User: A tyrosine on a strand stands out on this target, an aromatic ring in a neighborhood rich in lysine and arginine. The protein is an ArsR/SmtB family transcription factor from Bacillaceae, and the binder is a 91-residue helical miniprotein. Here are both sequences.
Target: MYMQIERFNDGAEVLKVLAHPTRIALVNFMIEKGPVNVTTLYEAFGMPQSTISQHLSRLKSVKIVSGTRRGLEIYYEVKDKRVENILNAVVSA
Starting binder: QDLFGFTEEEIEEVEEEFGEEDLELYLNTAFGPREFRKLKRAFHRGDEEEFTRIFDKGFEKSAKQDPDFDEDDKRYYKKLFLARLKAMANQ

Structure prediction before any mutation:
Amino acid sequence: MYMQIERFNDGAEVLKVLAHPTRIALVNFMIEKGPVNVTTLYEAFGMPQSTISQHLSRLKSVKIVSGTRRGLEIYYEVKDKRVENILNAVVSA
Amino acid sequence: QDLFGFTEEEIEEVEEEFGEEDLELYLNTAFGPREFRKLKRAFHRGDEEEFTRIFDKGFEKSAKQDPDFDEDDKRYYKKLFLARLKAMANQ
Repeated sequence: MYMQIERFNDGAEVLKVLAHPTRIALVNFMIEKGPVNVTTLYEAFGMPQSTISQHLSRLKSVKIVSGTRRGLEIYYEVKDKRVENILNAVVSA
Repeated sequence: QDLFGFTEEEIEEVEEEFGEEDLELYLNTAFGPREFRKLKRAFHRGDEEEFTRIFDKGFEKSAKQDPDFDEDDKRYYKKLFLARLKAMANQ
């Protein structure tokens, strides 16, 4: 059986979405702080809420983060445990 | 049948990844109420050209805040808006 390239599709999508400086920074922040709401994120990054929400939706689309409703707010945290290893490889250099 | 260039499977996949409140929050923060109302009207009329025009203009505002947003991002966010609007129409 020849190499099945399709087995790498999921990982490629994760890397494609992570290949964005703001998204790397957001994921690193959530790894360090644990679950946070969107207000905490846009205040910490000095970016509009809509911009942060767009990045979060992309990160959620490949299951890097998950959102949990707590009252009237959504709290986000890193769901994909492999991502911390990826960041350690590319950020600490 | 495509919905503004997306298959039903593509739209349903996005709905599975986002809860209704996630989508509502995002939609309300990405566009002002007037722009959002115009998007909804274009969607219900099936006016893909008008919908795309309004969406692209709103995305351009977001891209000014983060110029590294790309066409794959824009296509995903358009799919997300369509998924929400379809879900609302099915109620």

Expert: That tyrosine is the target's Tyr76. One caution first: the structures and the verdicts here are all computed, and no binding has been measured. The starting design has no pose the model trusts, so it serves as the first template without reliable contacts.

User: The first step makes two mutations in the binder, E21R on helix 2 and Q65A on helix 4. What do they do?

Expert: Neither old residue has a dependable contact to lose. The step is computed to be neutral, and the template stays as it is. There is still no trustworthy pose, so the contacts can't say why.

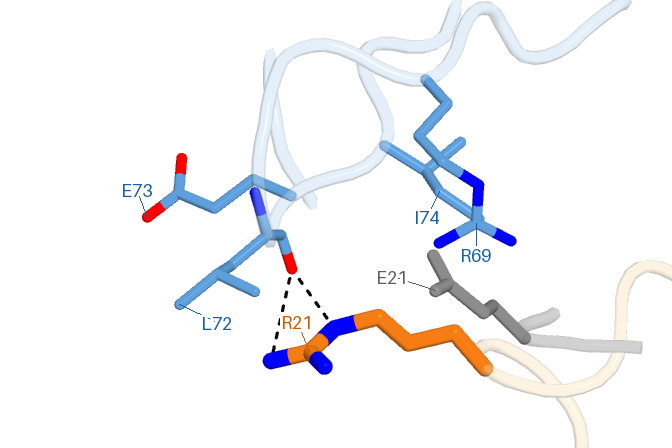
Binder mutation E21R, with the old side chain in gray, the new one in orange and the target's Arg69, Leu72, Glu73 and Ile74 in blue. In every panel, a dashed line is a polar contact in that particular model; the discussion ignores those that don't recur across predictions.

User: Next come E17L on helix 1 and Y76F on helix 5, again in a template without a reliable pose.

Expert: Computed binding goes up, and this becomes the template. The binder's Leu17 now rests against the target's Ser61, while its Phe76 sits against Ser57, Arg58 and Ser61. Losing a charge and a hydroxyl probably suits these close-packed spots, though the step can't separate the two mutations.

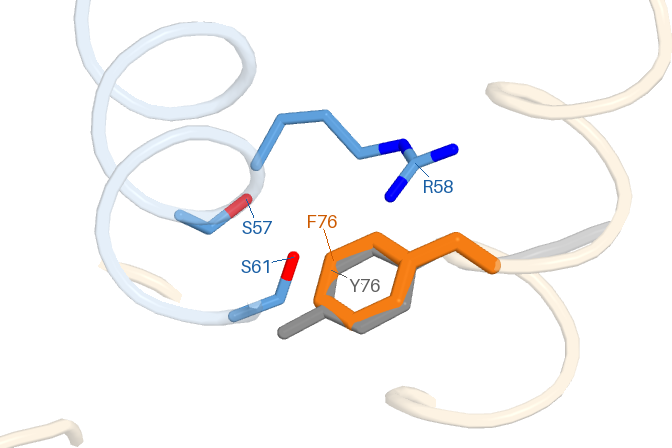
Binder mutation Y76F beside the target's Ser57, Arg58 and Ser61.

User: Now helix 2 changes twice. D22E replaces an aspartate that forms a salt bridge with the target's Lys60, and Y26L replaces a tyrosine with no steady contact.

Expert: The pair is a predicted gain and is carried forward. Glu22 keeps the salt bridge, adds a hydrogen bond to the target's Tyr76 and lies against Lys60 and Ile74. Leu26 settles on Ser53, and the neighboring Leu25 reaches Ile74. Glutamate's longer side chain may explain the wider reach at position 22.

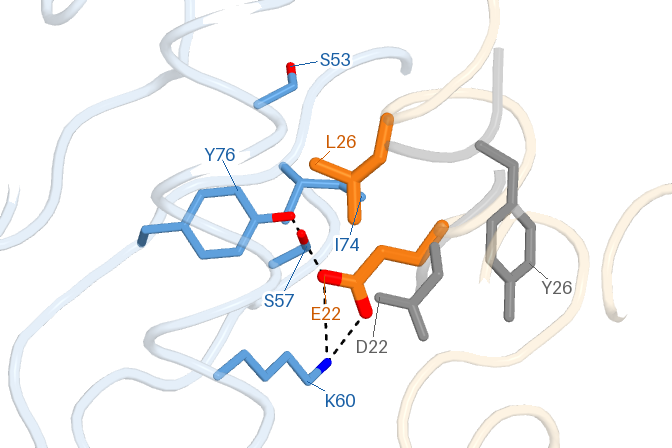
Binder mutations D22E and Y26L near the target's Ser53, Ser57, Lys60, Ile74 and Tyr76.

User: The following step combines L17M, Q65A and D66V. In the template, Leu17 touches Lys60 and Ser61, Gln65 covers Pro48, and Asp66, in a loop, hydrogen-bonds to His20, Thr22 and His55, all on the target.

Expert: This one is computed to be unfavorable, so the template stays. Met17 keeps the contacts of Leu17, but Ala65 loses Pro48. Val66 touches Pro48 and Thr51 instead of making hydrogen bonds. A likely cost is the loss of Asp66's polar group, since valine can't replace those bonds.

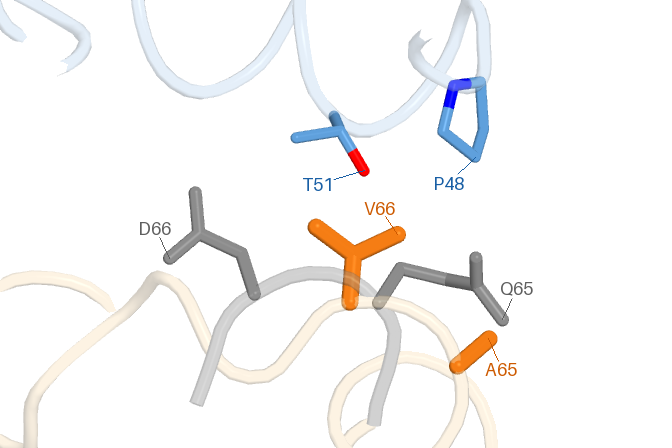
Binder mutations D66V and Q65A near the target's Pro48 and Thr51, with the old binder laid onto the new pose.

User: What about F18Q, D72Y and F76I together? Phe18 lies on the target's Ser57 and Lys60, Asp72 pairs with Lys16, and Phe76 covers Ser57, Arg58 and Ser61.

Expert: Computed binding goes down sharply, and the mutations are dropped. The model no longer gives a reliable pose, so there are no new contacts to read. Two aromatic rings and an acid facing a lysine vanish at once, which may be the problem, but the blame can't be divided.

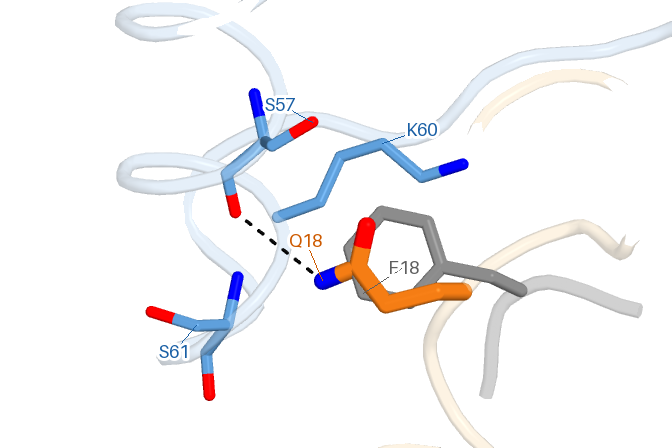
Binder mutation F18Q near the target's Ser57, Lys60 and Ser61.

User: Two neighbors on helix 1 change next, L17F and F18W. Leu17 also makes a backbone hydrogen bond to the target's Lys60.

Expert: There is no real predicted change, so the template is kept. Phe17 gives up that backbone bond and shifts toward Lys60 and Lys63, while Trp18 holds Ser57 and Lys60 and adds Ser61. The lost and gained contacts may roughly cancel.

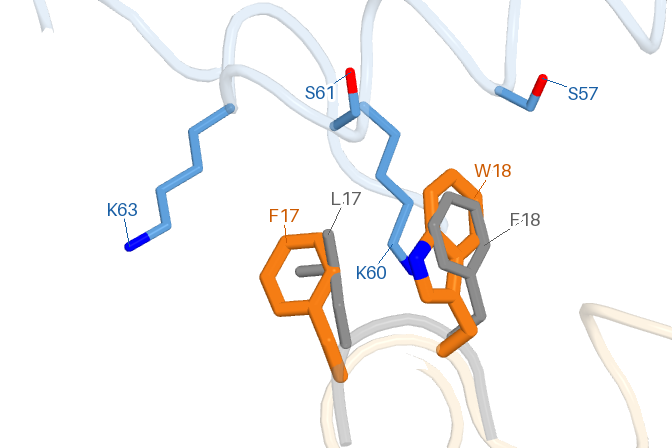
Binder mutations F18W and L17F near the target's Ser57, Lys60, Ser61 and Lys63.

User: Then E22T and D73P. Glu22 holds Lys60 and Tyr76, and Asp73 on helix 5 forms salt bridges with the target's Arg23 and Arg58.

Expert: A large predicted loss follows, along with the reliable pose, and the template is unchanged. Both mutations remove a negative charge that faces positive target residues. Proline can also disturb a helix, so the step doesn't show which change matters more.

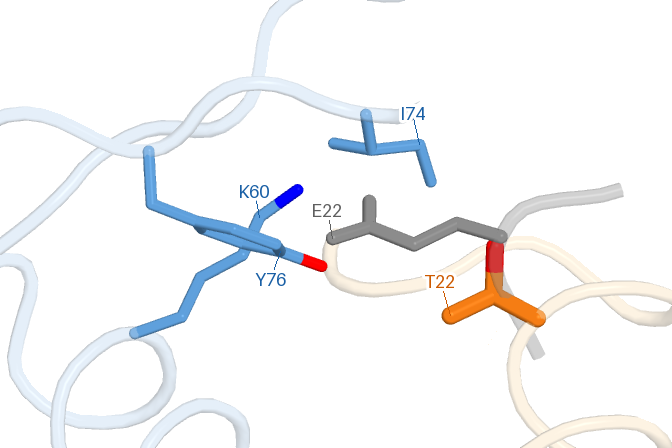
Binder mutation E22T near the target's Lys60, Ile74 and Tyr76, with the variant laid onto the earlier design's pose.

User: Suppose L26Y, F59K and A87E go in together. Leu26 rests on the target's Ser53, Phe59 on its Gln54, and Ala87 has no steady contact.

Expert: That is computed to be strongly unfavorable, and none of it is kept. Tyr26 gains a hydrogen bond to the target's Tyr76, but Glu22 loses its own bond there. Lys59 hardly reaches Gln54, and Glu87 touches nothing steadily. The new tyrosine may simply be competing with Glu22.

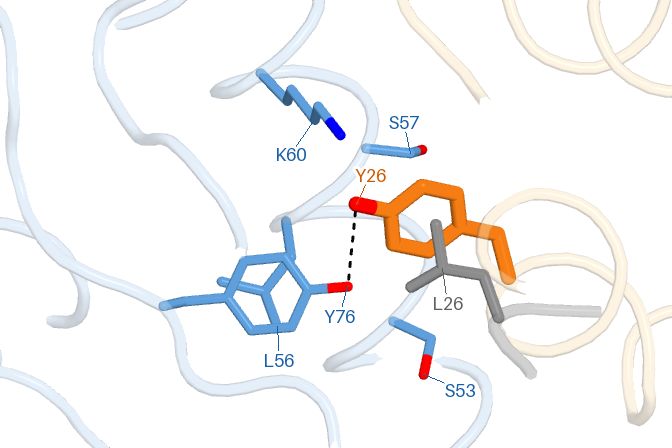
Binder mutation L26Y near the target's Ser53, Leu56, Ser57, Lys60 and Tyr76.

User: E22D, F59Y and L80I are next. Leu80, on helix 5, makes only slight contact with the target's Ser57.

Expert: Computed binding goes down by a wide margin, so the template holds. Asp22 keeps its salt bridge with Lys60 but loses Ile74 and the hydrogen bond to Tyr76. Tyr59 has only a weak hold on Gln54, and Ile80 is no better placed than Leu80. The shorter acid at position 22 is a plausible cause, though not an isolated one.

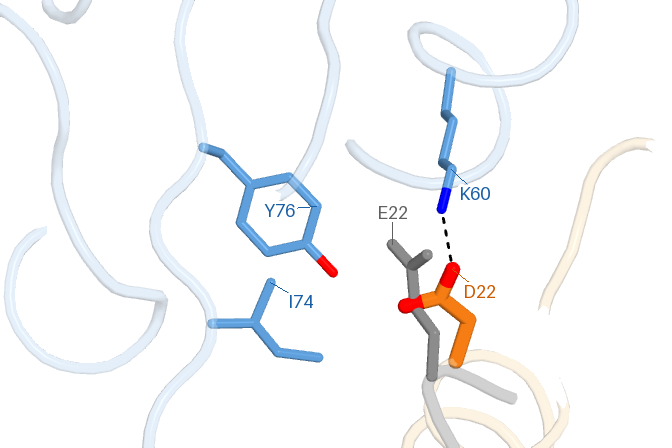
Binder mutation E22D near the target's Lys60, Ile74 and Tyr76.

User: Two phenylalanines shrink in the next step, F18L and F76V. Both lie along the target's Ser57, with Lys60 near the first and Arg58 and Ser61 near the second.

Expert: The result is a heavy predicted loss, and the reliable pose disappears. The template stays. Smaller, non-aromatic side chains probably cover this surface less well, but the two positions change together.

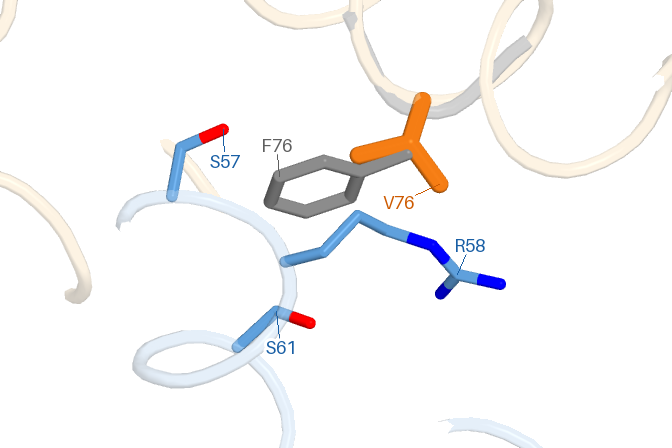
Binder mutation F76V near the target's Ser57, Arg58 and Ser61.

User: How do L25F and Y77K fare? Leu25 touches the target's Ile74, and Tyr77 on helix 5 lies against Gln54.

Expert: They are computed to be unfavorable and are not adopted. Phe25 turns away from Ile74 and only grazes Gln49 and Ser53. Lys77 stays on Gln54 and hydrogen-bonds to it, while the binder's Ser62 loses its own bond to Gln54. The lost contact with Ile74 may weigh most.

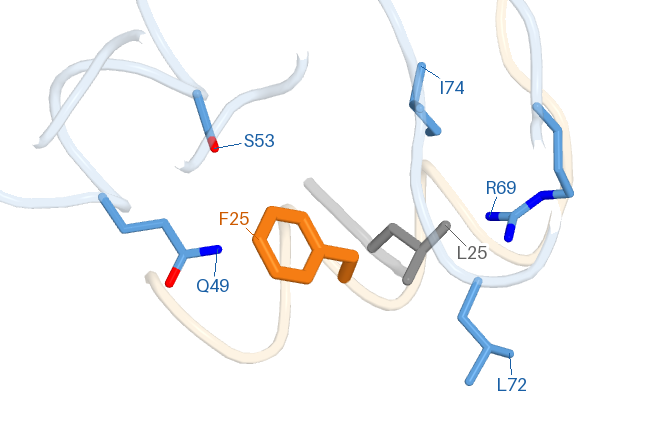
Binder mutation L25F near the target's Gln49, Ser53, Arg69, Leu72 and Ile74.

User: Two loop residues become glycine, T29G and D68G. Thr29 only brushes the target's Gln49 and Ser50, and Asp68 sits on His20 and Pro21.

Expert: The step is a predicted gain and becomes the template, even though direct contact shrinks. Gly29 touches nothing steadily, and Gly68 just grazes His20. Elsewhere, Leu26 gains a backbone hydrogen bond to Ser53. The contacts don't fully explain the result.

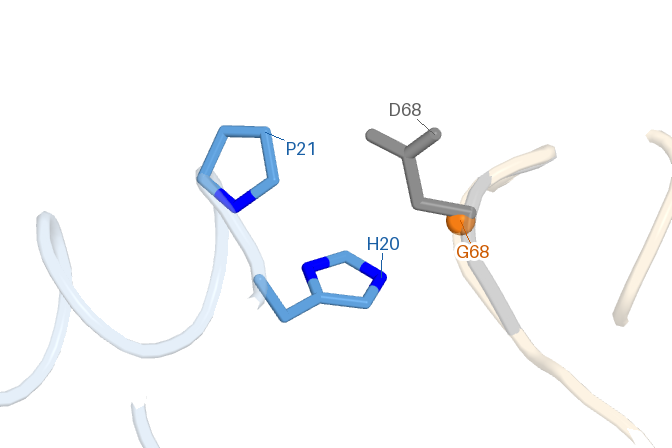
Binder mutation D68G near the target's His20 and Pro21.

User: From that template, L25F returns with A30I and S62F. Ala30 makes slight contact with the target's Ser50, and Ser62 hydrogen-bonds to Gln54.

Expert: Computed binding goes down steeply, leaving the template in place. Phe25 again misses Ile74, while Ile30 and Phe62 both crowd onto Gln54. The binder's Glu21 loses its salt bridge with Arg69, and Glu22 no longer lies against Lys60. The added bulk may have shifted helix 2, though no single mutation can be blamed.

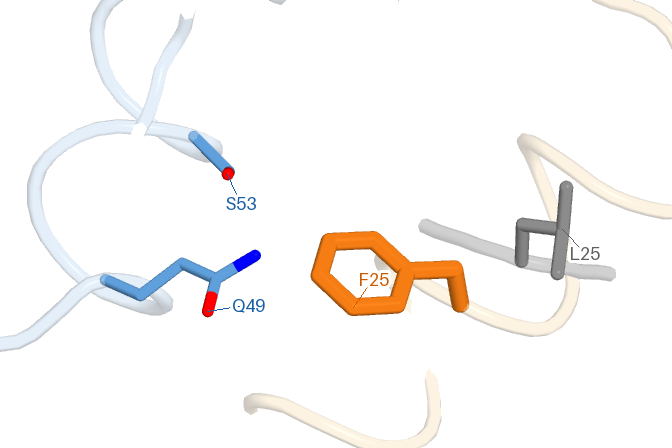
Binder mutation L25F near the target's Gln49 and Ser53, with the old binder laid onto the new pose.

User: Does S62F behave differently alongside G19D, a loop position with no steady contact?

Expert: This time the prediction is about level with the template, which stays. Asp19 forms a salt bridge with the target's Arg69, and Phe62 covers Ser50 and Gln54. Against that, Leu17 loses its packing on Lys60 and Leu26 its backbone bond to Ser53. Gains and losses seem to offset.

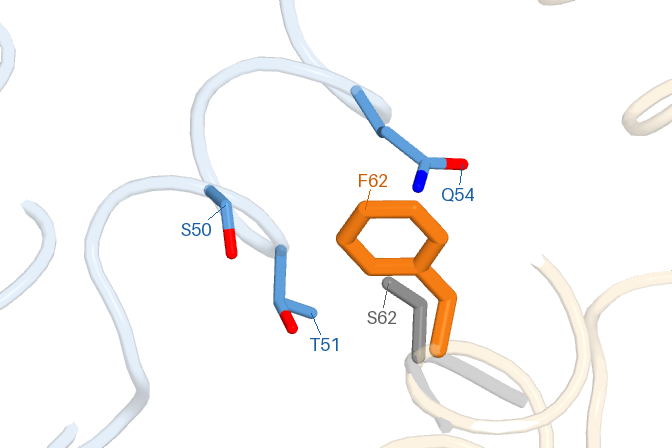
Binder mutation S62F near the target's Ser50, Thr51 and Gln54.

User: L26E, F59Q and G68A come next. Leu26 sits on the target's Ser53, Phe59 on Gln54, and Gly68 barely meets His20.

Expert: It is a severe predicted loss, and the template is retained. Glu26 hydrogen-bonds to Ser57 and Tyr76, yet Glu22 gives up its contacts with that tyrosine. Gln59 hardly meets Gln54, while Ala68 sits more firmly on His20. Swapping a greasy side chain for a charged one at position 26 is a likely part of the cost.

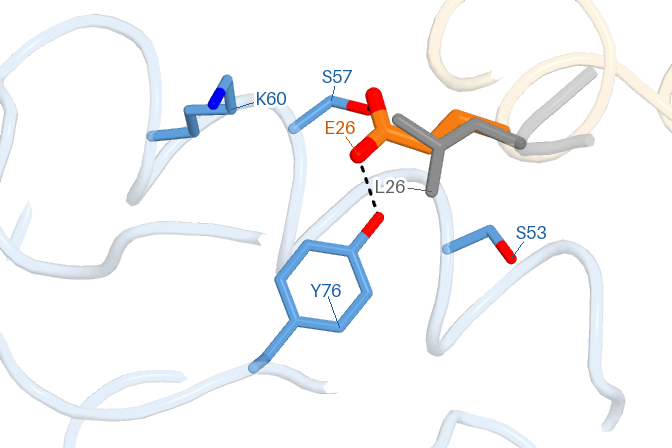
Binder mutation L26E near the target's Ser53, Ser57, Lys60 and Tyr76.

User: And L25F with F59Y and S62F? In the template, these three touch Ile74, Gln54 and Gln54 again.

Expert: This trio is computed to be favorable and becomes the template. Phe25 now reaches both Val38 and Ile74, Tyr59 stays on Gln54 and adds a hydrogen bond, and Phe62 covers Ser50 and Thr51. An aromatic ring against two hydrophobic residues is a sensible match, but Phe25 depends on its partners, given its earlier results.

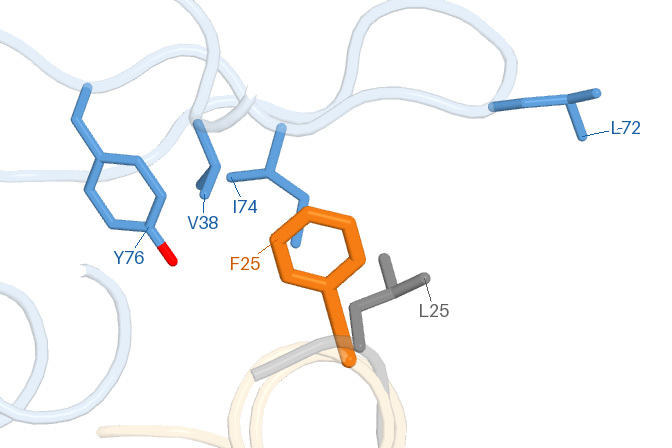
Binder mutation L25F near the target's Val38, Leu72, Ile74 and Tyr76.

User: Now F69W and F76L. Phe69, in a loop, touches the target's Thr51, Gln54 and His55 and makes a backbone hydrogen bond to His20.

Expert: Computed binding goes down, and the template is kept. Trp69 holds Gln54 and His55 but loses Thr51 and the bond to His20. Leu76 keeps Arg58 and Ser61 without Ser57. The larger ring at 69 may fit less well, and leucine at 76 covers less, so either could contribute.

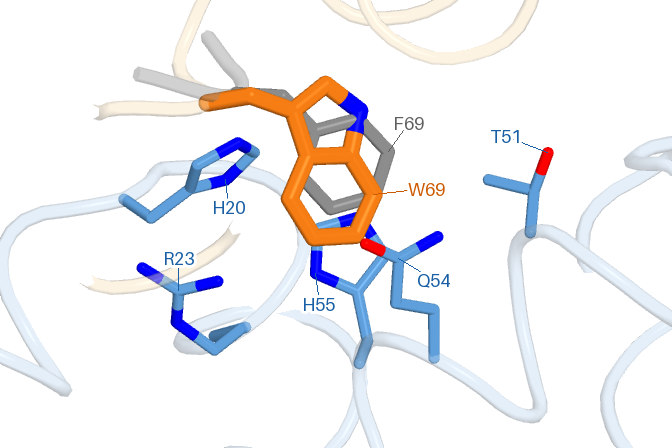
Binder mutation F69W near the target's His20, Arg23, Thr51, Gln54 and His55.

User: What happens with L26P, D72S and F76W? Leu26 lies on the target's Ser53 and Ser57, Asp72 only brushes Lys16 and Arg58, and Phe76 is in its usual place.

Expert: The prediction is a very large loss with no reliable pose, so the template stands. Proline within helix 2 is a likely disruption, but the other two mutations can't be cleared.

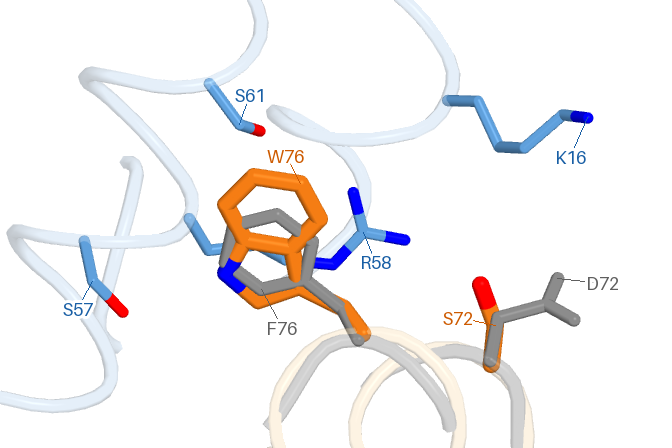
Binder mutations F76W and D72S near the target's Lys16, Ser57, Arg58 and Ser61, with the variant laid onto the earlier design's pose.

User: Which design is best overall, then?

Expert: It is the template formed by L25F, F59Y and S62F on top of the earlier accepted mutations. It is predicted to be far better than the start, with a confident modelled interface.
Best design: QDLFGFTEEEIEEVEELFGEEELEFLLNGAFGPREFRKLKRAFHRGDEEEFTRIFDKGYEKFAKQDPGFDEDDKRFYKKLFLARLKAMANQ

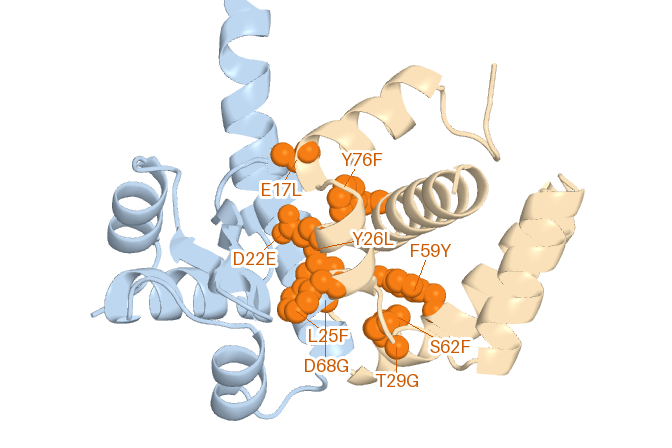
The whole modelled complex, with the target in pale blue, the binder in pale orange and the side chains that differ from the start as orange spheres.

User: What does this target want from a binder?

Expert: The predictions favor a hydrophobic core edged with acids. Phenylalanine suits position 76, against Ser57, Arg58 and Ser61: every step that replaces it with isoleucine, valine, leucine or tryptophan scores worse, always with other changes present. Position 18 favors a large aromatic, and tryptophan is tolerated there. Leucine serves well at 17 and 26, and tyrosine, glutamate and proline at 26 all appear in losing steps.

Acids belong where the target is positive. Glu22 answers Lys60 and also reaches Tyr76, where the shorter aspartate looks weaker. Asp73 faces Arg23 and Arg58, and Asp66 supplies hydrogen bonds to His20, Thr22 and His55. Removing any of these acids coincides with a loss, though never in isolation.

Around Gln54, Ser50 and Thr51, the best design uses Tyr59, Phe62 and Phe69. Phe25 helps only in some company, and so does Tyr59, while Phe62 ranges from harmful to helpful depending on its partners. Glycine at 29 and 68 is favored as a pair. The things to avoid are small or polar replacements for the core aromatics, lost acids opposite lysine and arginine, and proline in the contacting helices.